# Designing a minibinder against a Brevundimonas TonB domain

The target is a TonB C-terminal domain-containing protein from Brevundimonas.

Target sequence: MLAMMLAAALVAQEPVQAPAPIWRSRPFPEFPAKALVDGVEAADVRLDCLLTTEGRFSDCRIETDSRPDYEFAKEALKATSGARAVPLQEDGVAVPGRVSVEIRFRLG

Starting binder: MSKEEKIEELLKFAERLAKIFASGNFFWEIDSAITQEERQEQYIKTKRRGIRELEKKLKEILKQ

Backbone model:
Amino acid sequence: MLAMMLAAALVAQEPVQAPAPIWRSRPFPEFPAKALVDGVEAADVRLDCLLTTEGRFSDCRIETDSRPDYEFAKEALKATSGARAVPLQEDGVAVPGRVSVEIRFRLG
Amino acid sequence: MSKEEKIEELLKFAERLAKIFASGNFFWEIDSAITQEERQEQYIKTKRRGIRELEKKLKEILKQ
């Protein structure tokens, strides 16, 4: 019983990924030039960004990047500047908060 | 790198781009299916960037 409660507590304390945004205008990244030239066909990037009360993205941080040796994260970050989402709500009032943005790059 | 080696790299890159563009793949997706218009725009942007890189390689060869 004690061991099960401790295991549950450890699982419950795992970092919680911020929610995904509800998009008004999706980010529109380009495929990185170096990856095209070198034949890298896939990557996954996850960003953690502050979503403002105006629906804009700021203070974006790279959470995961499957190909950090290429510029997928750079292209993902660039794309957030034009993206827009529905602001987070707390009791019907727009509030700022962290959101998780996952972008999958694929060729072929 | 010799001029001949640069030409071989250019041809290999051009062949790879041709295969990619013939496949009609999409390059970007977040949480839900993108529209056909969005997919086409991604394809056009990737094609344009690829052609620009081909031009750079060709210019390097022509400088020799």

Every structure and every change in binding described here is computed, and none is measured.

## The binder's strand and second helix

Problem: Binder Phe27 only grazes target Arg104, Phe105 and Arg106, and binder Lys45 only grazes target Phe28 and Glu30. What do F27K and K45H do together?

Solution: The mutant ranks lower, so the starting design remains the parent, the best design so far. No reliable bound structure emerges. Lysine near two target arginines may be repelled, but either replacement could be responsible.

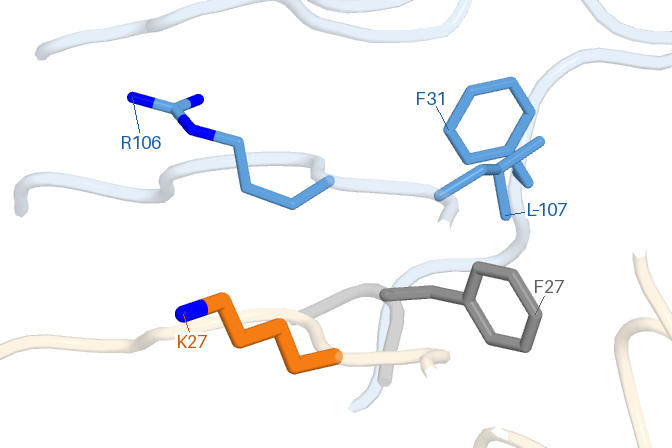
F27K near target Phe31, Arg106 and Leu107, with the old side chain gray, the new one orange and target residues blue. Each close-up shows one of several predicted models, with close polar atoms joined by dashes; only those that persist from model to model count as bonds in the text.

Problem: Binder Glu29 makes a backbone hydrogen bond with target Arg104, while binder Glu53 rests against target Ala33 and Val37. How does E29R with E53D fare?

Solution: Predicted affinity is lower, and the parent stays. The model cannot place this mutant reliably. Arginine may repel Arg104, or the shorter aspartate may fall short of Ala33 and Val37.

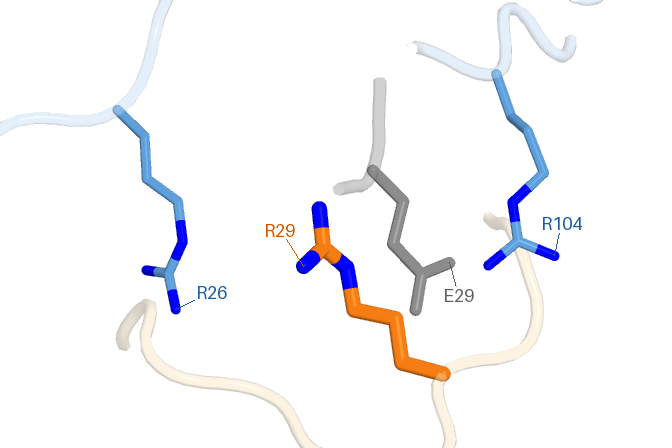
E29R, laid onto the parent's pose, with target Arg26 and Arg104.

## The loops flanking the strand, and their neighbors

Problem: Binder Ile30 lies against target Trp23, Pro27 and Ile103, and binder Ser32 hydrogen-bonds to target Arg26. What follows from I30V and S32G?

Solution: This mutant ranks higher and becomes the parent. Val30 touches Trp23, Arg26 and Pro27, while Gly32 has no lasting contact. Between them, binder Asp31 gains hydrogen bonds to target Trp23 and the Glu102 backbone. A smaller side chain and a more flexible loop may together let it settle there.

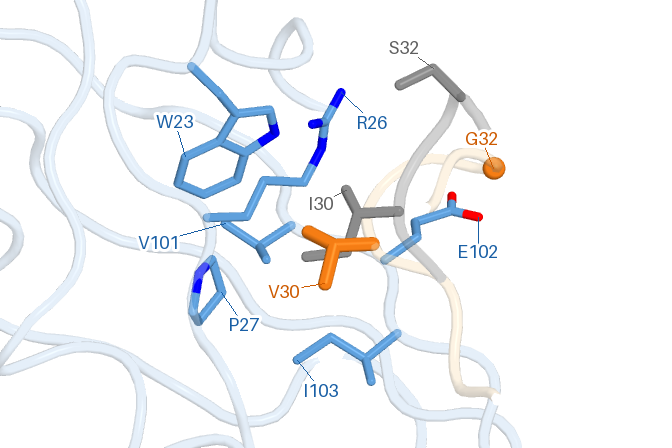
I30V and S32G among target Trp23, Arg26, Pro27, Glu102 and Ile103.

Problem: Binder Asn25 touches target Gly108 and shares a backbone hydrogen bond with it. Does N25H change anything?

Solution: Predicted affinity is essentially unchanged, and the parent is kept. His25 still touches Gly108 but lacks the hydrogen bond, which suggests that this bond at the target's very end contributes little.

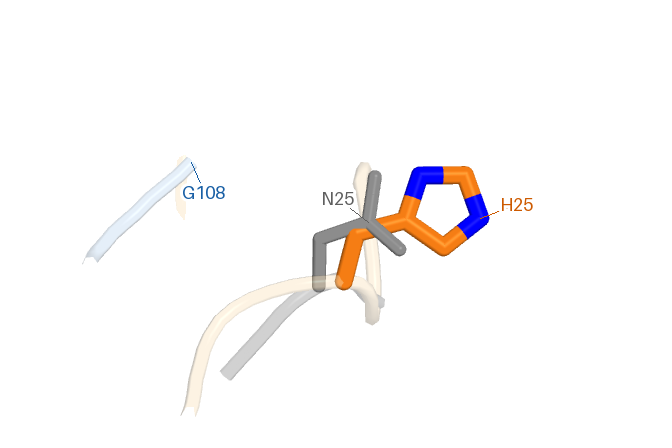
N25H beside target Gly108.

Problem: Binder Glu29 holds target Arg104 by a backbone hydrogen bond and a salt bridge. Binder Arg49 lies against target Glu30, Ala33 and Leu36, forms salt bridges with Glu30 and Glu75, bonds to the Phe31 backbone, and sits near Lys78. What happens with E29Y and R49I?

Solution: Predicted affinity is higher, and both replacements are carried forward. Tyr29 only brushes target Glu102, Ile103 and Arg104, and binder Trp28 loses a contact with target Glu30. Ile49 gives up the polar bonds but still meets Glu30, Ala33 and Leu36. Isoleucine plausibly suits this partly nonpolar patch and removes repulsion from Lys78, though the credit cannot be divided between the replacements.

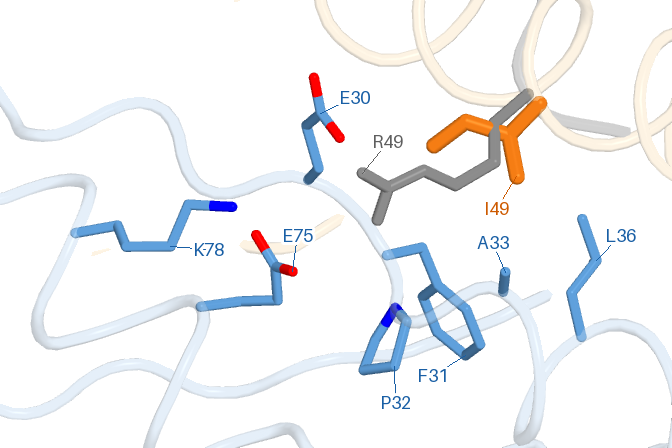
R49I with target Glu30, Ala33, Leu36, Glu75 and Lys78.

Problem: Binder Asp31 hydrogen-bonds to target Trp23 and the Glu102 backbone. What does removing its charge with D31N do?

Solution: The two designs rank about level, so Asp31 stays. Asn31 bonds to the same partners, adds a bond to the target Ser100 backbone, and touches Ala20 and Glu102. Hydrogen bonding seems to matter more here than charge, and extra contacts need not bring a gain.

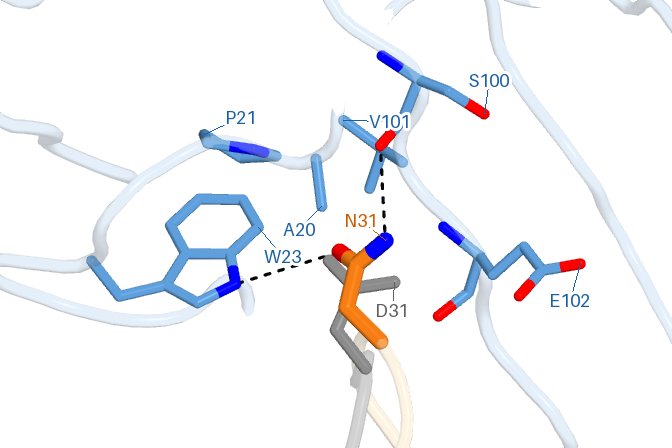
D31N with target Ala20, Trp23, Ser100 and Glu102.

## The helices facing target Ala33, Leu36 and Val37

Problem: Binder Glu53 rests against target Ala33 and Val37. Both are uncharged, so what does reversing the charge with E53K do?

Solution: The mutant ranks far lower and is dropped. It has no dependable pose, and the parent's contacts do not explain why. Since the aspartate mutant also ranks lower, both the length and the charge of glutamate may count.

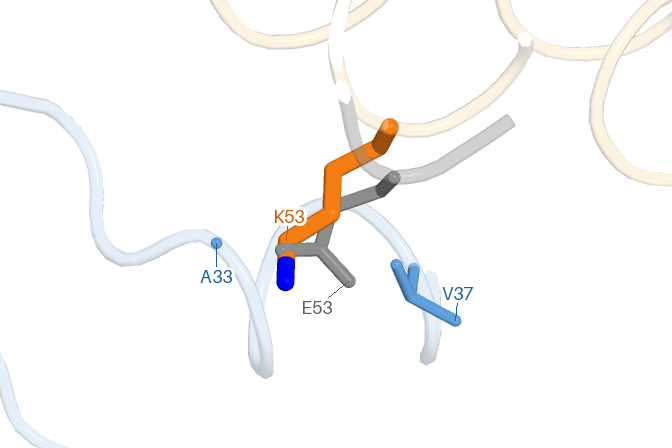
E53K near target Ala33 and Val37.

Problem: Binder Ile49 sits against target Glu30, Ala33 and Leu36. What is the effect of I49A?

Solution: Predicted affinity is much lower, and Ile49 is retained. The bound arrangement becomes uncertain, probably because a lone methyl group cannot fill the space against the target's helix.

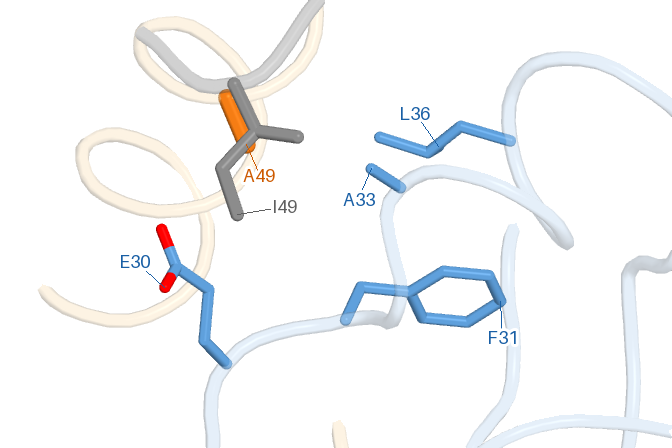
I49A with target Glu30, Phe31, Ala33 and Leu36.

Problem: Binder Asn25 touches target Gly108, and binder Ile49 meets target Glu30, Ala33 and Leu36. Where does N25V with I49F rank?

Solution: It ranks far lower than the parent, which stays. The model finds no convincing complex. Position 25 tolerates histidine, so the bulky ring at 49 is the likelier cause, though valine is not tested alone.

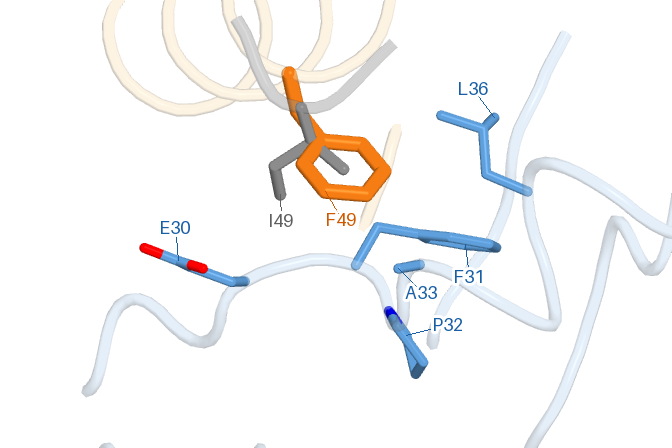
I49F with target Glu30, Pro32, Ala33 and Leu36.

Problem: Binder Glu41 just reaches target Phe28, while binder Ile49 covers target Glu30, Ala33 and Leu36. How about E41D with I49G?

Solution: Again predicted affinity is far lower, and neither replacement is kept. No trustworthy pose appears. Glycine removes the side chain and tends to destabilize helices, which fits the alanine result, although Asp41 may contribute.

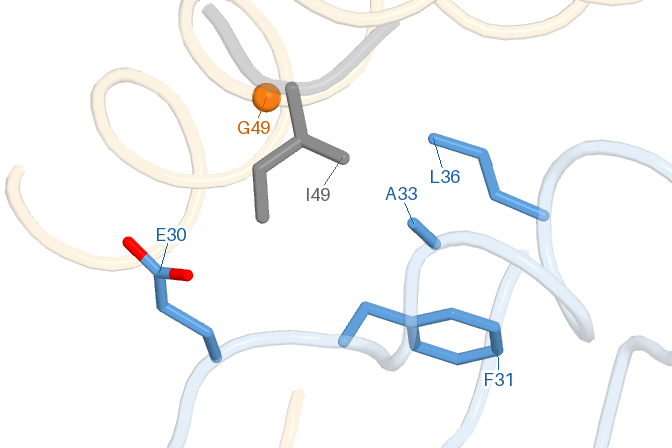
I49G with target Glu30, Phe31, Ala33 and Leu36.

Problem: Binder Phe13, in the first helix, leans on target Leu36 and Val37, and binder Ile49 shares Leu36. What comes of F13L with I49F?

Solution: The parent holds, as this mutant ranks much lower. Its placement is unresolved. Two poor mutants now share Phe49, which suggests crowding, so this result says little about Leu13 itself.

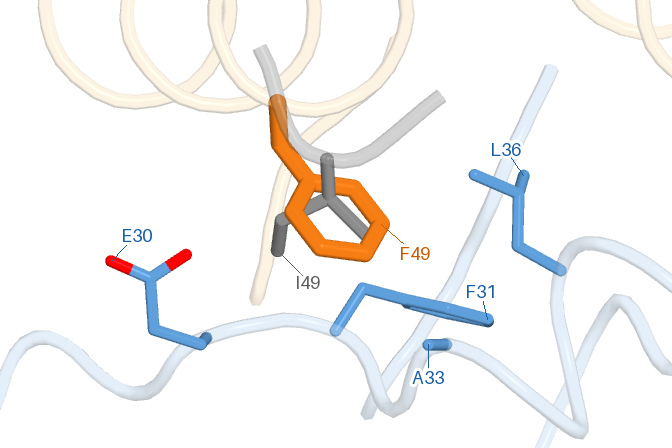
I49F near target Glu30, Phe31, Ala33 and Leu36.

## The strand and the contacts around target Arg26 and Phe28

Problem: Binder Trp28 makes only glancing contact with target Arg104 and Arg106. What does W28I do?

Solution: Predicted affinity is far higher, making this the new parent. Ile28 nestles against target Pro29 and Phe105. Binder Phe26 gains contact with target Phe31, binder Tyr29 with Arg106, and binder Lys45 forms a salt bridge with Glu30. Isoleucine favors strands and probably fits where tryptophan is too large, letting its neighbors close in.

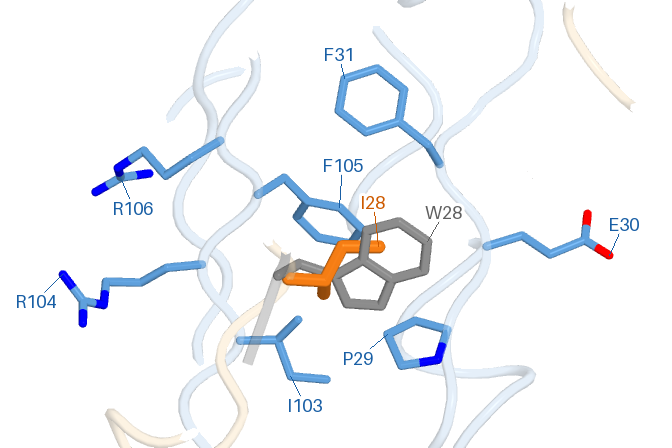
W28I with target Pro29, Phe31, Arg104, Phe105 and Arg106.

Problem: In this parent, binder Tyr29 lies along target Arg104 and Arg106 and pairs with the Arg104 backbone. Binder Arg52 skims target Ala33. What do Y29S and R52G bring?

Solution: The mutant ranks lower and is set aside. Ser29 keeps only the backbone bond, and Gly52 has no stable contact. Binder Phe27 and Ile28 gain contacts with target Arg106 and Phe31, respectively, but binder Val30 and Ala33 lose their backbone bonds to target Arg26. Losing the ring against the arginines may be costly, as may glycine in the helix.

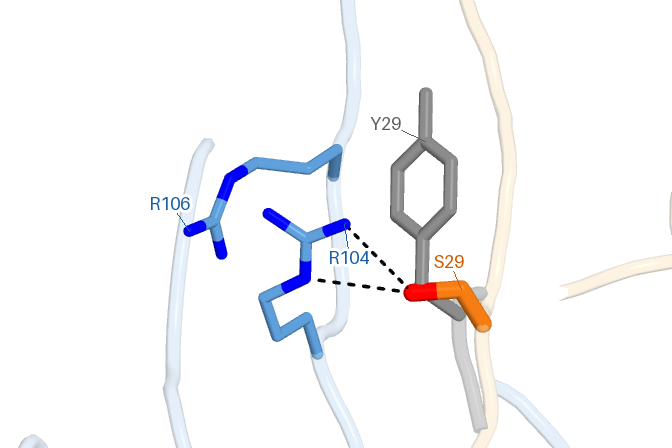
Y29S with target Arg104 and Arg106.

Problem: Binder Phe26 touches target Phe31 and Leu107, and binder Phe27 pairs with the target Arg106 backbone. What happens when F26V and F27A remove both rings?

Solution: The result ranks higher and takes over as the parent. Val26 keeps Leu107, Ala27 keeps the backbone bond, and binder Ile28 gains contact with target Glu30. Less bulk may help the strand seat itself, though neither replacement is tested alone.

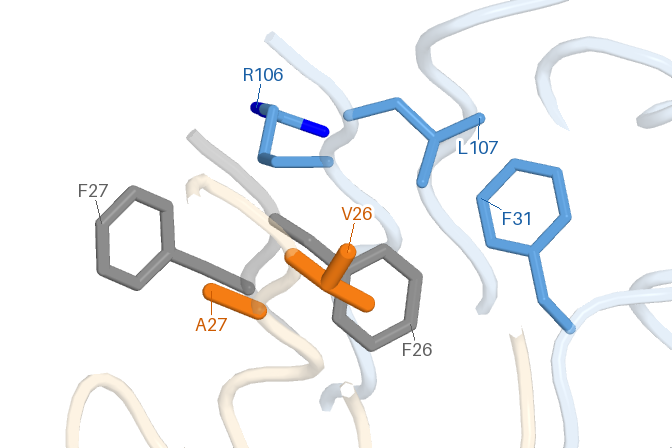
F26V and F27A with target Phe31, Arg106 and Leu107.

Problem: Binder Gly32 has only faint contact with target Glu102 and Arg104. What does G32N do?

Solution: Predicted affinity hardly moves, and Gly32 stays. Asn32 hydrogen-bonds to Arg104, but that bond may merely replace one to water.

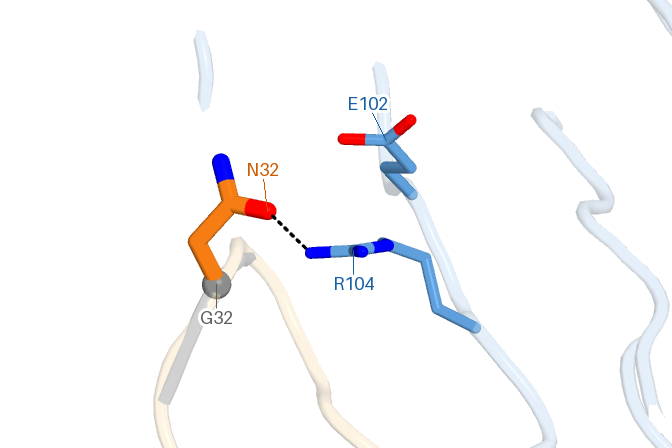
G32N with target Glu102 and Arg104.

Problem: Binder Ala33 bonds through its backbone to target Arg26, and binder Gln42 rests on target Phe28. How do A33D and Q42K fare?

Solution: The mutant ranks far lower and is discarded. Asp33 keeps its bond, while Lys42 still touches Phe28 and adds bonds to the target Phe28 and Pro29 backbone. However, binder Val30 loses its bond to Arg26, binder Glu38 its packing against Arg26, and binder Lys45 its packing against target Glu30. Either new charge may unsettle this network.

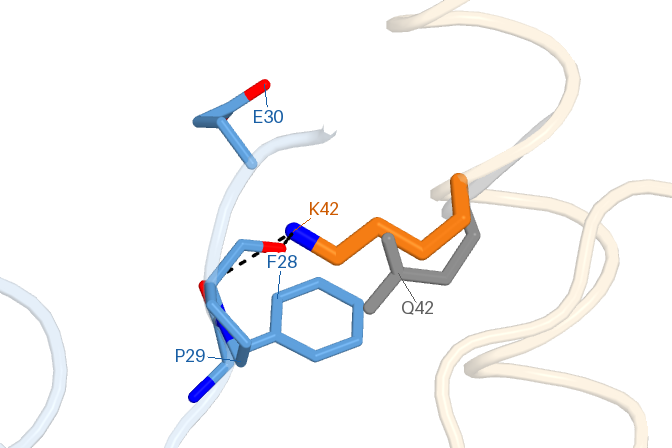
Q42K with target Phe28, Pro29 and Glu30.

## The whole interface

The best design carries F26V, F27A, W28I, E29Y, I30V, S32G and R49I, and its predicted affinity is far higher than the starting binder's.

Final binder: MSKEEKIEELLKFAERLAKIFASGNVAIYVDGAITQEERQEQYIKTKRIGIRELEKKLKEILKQ

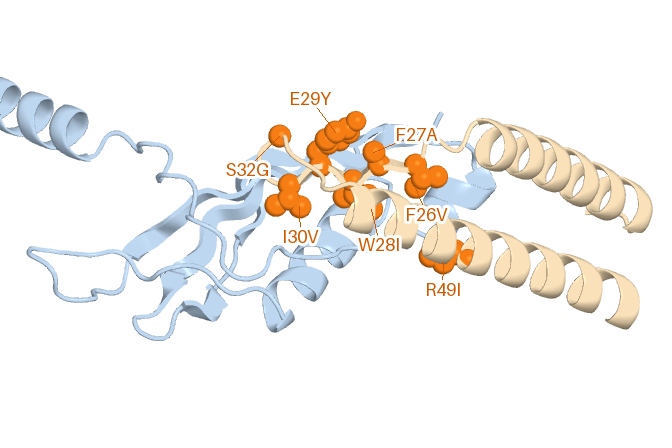
The final complex, with the target pale blue, the binder pale orange and the changed side chains as orange spheres.

The predictions favor a binder strand and adjoining loops that pair with the target backbone at Glu102, Arg104, Arg106 and Gly108. Along it they favor compact nonpolar side chains: valine at 26, alanine at 27, valine at 30 and, most clearly, isoleucine at 28 against target Pro29 and Phe105. Tyrosine at 29 lies along the target's arginines, and aspartate or asparagine at 31 bonds to target Trp23.

On the helices, the favored design covers target Ala33, Leu36 and Val37 with binder Phe13, Ile49 and Glu53. It also keeps salt bridges from binder Glu38 to target Arg26 and from binder Lys45 to target Glu30.

The predictions argue against tryptophan at binder position 28, alanine at 49 and lysine at 53. From paired replacements, and so less certainly, they also disfavor glycine or phenylalanine at 49, positive charges at 27 or 29, and Asp33 with Lys42.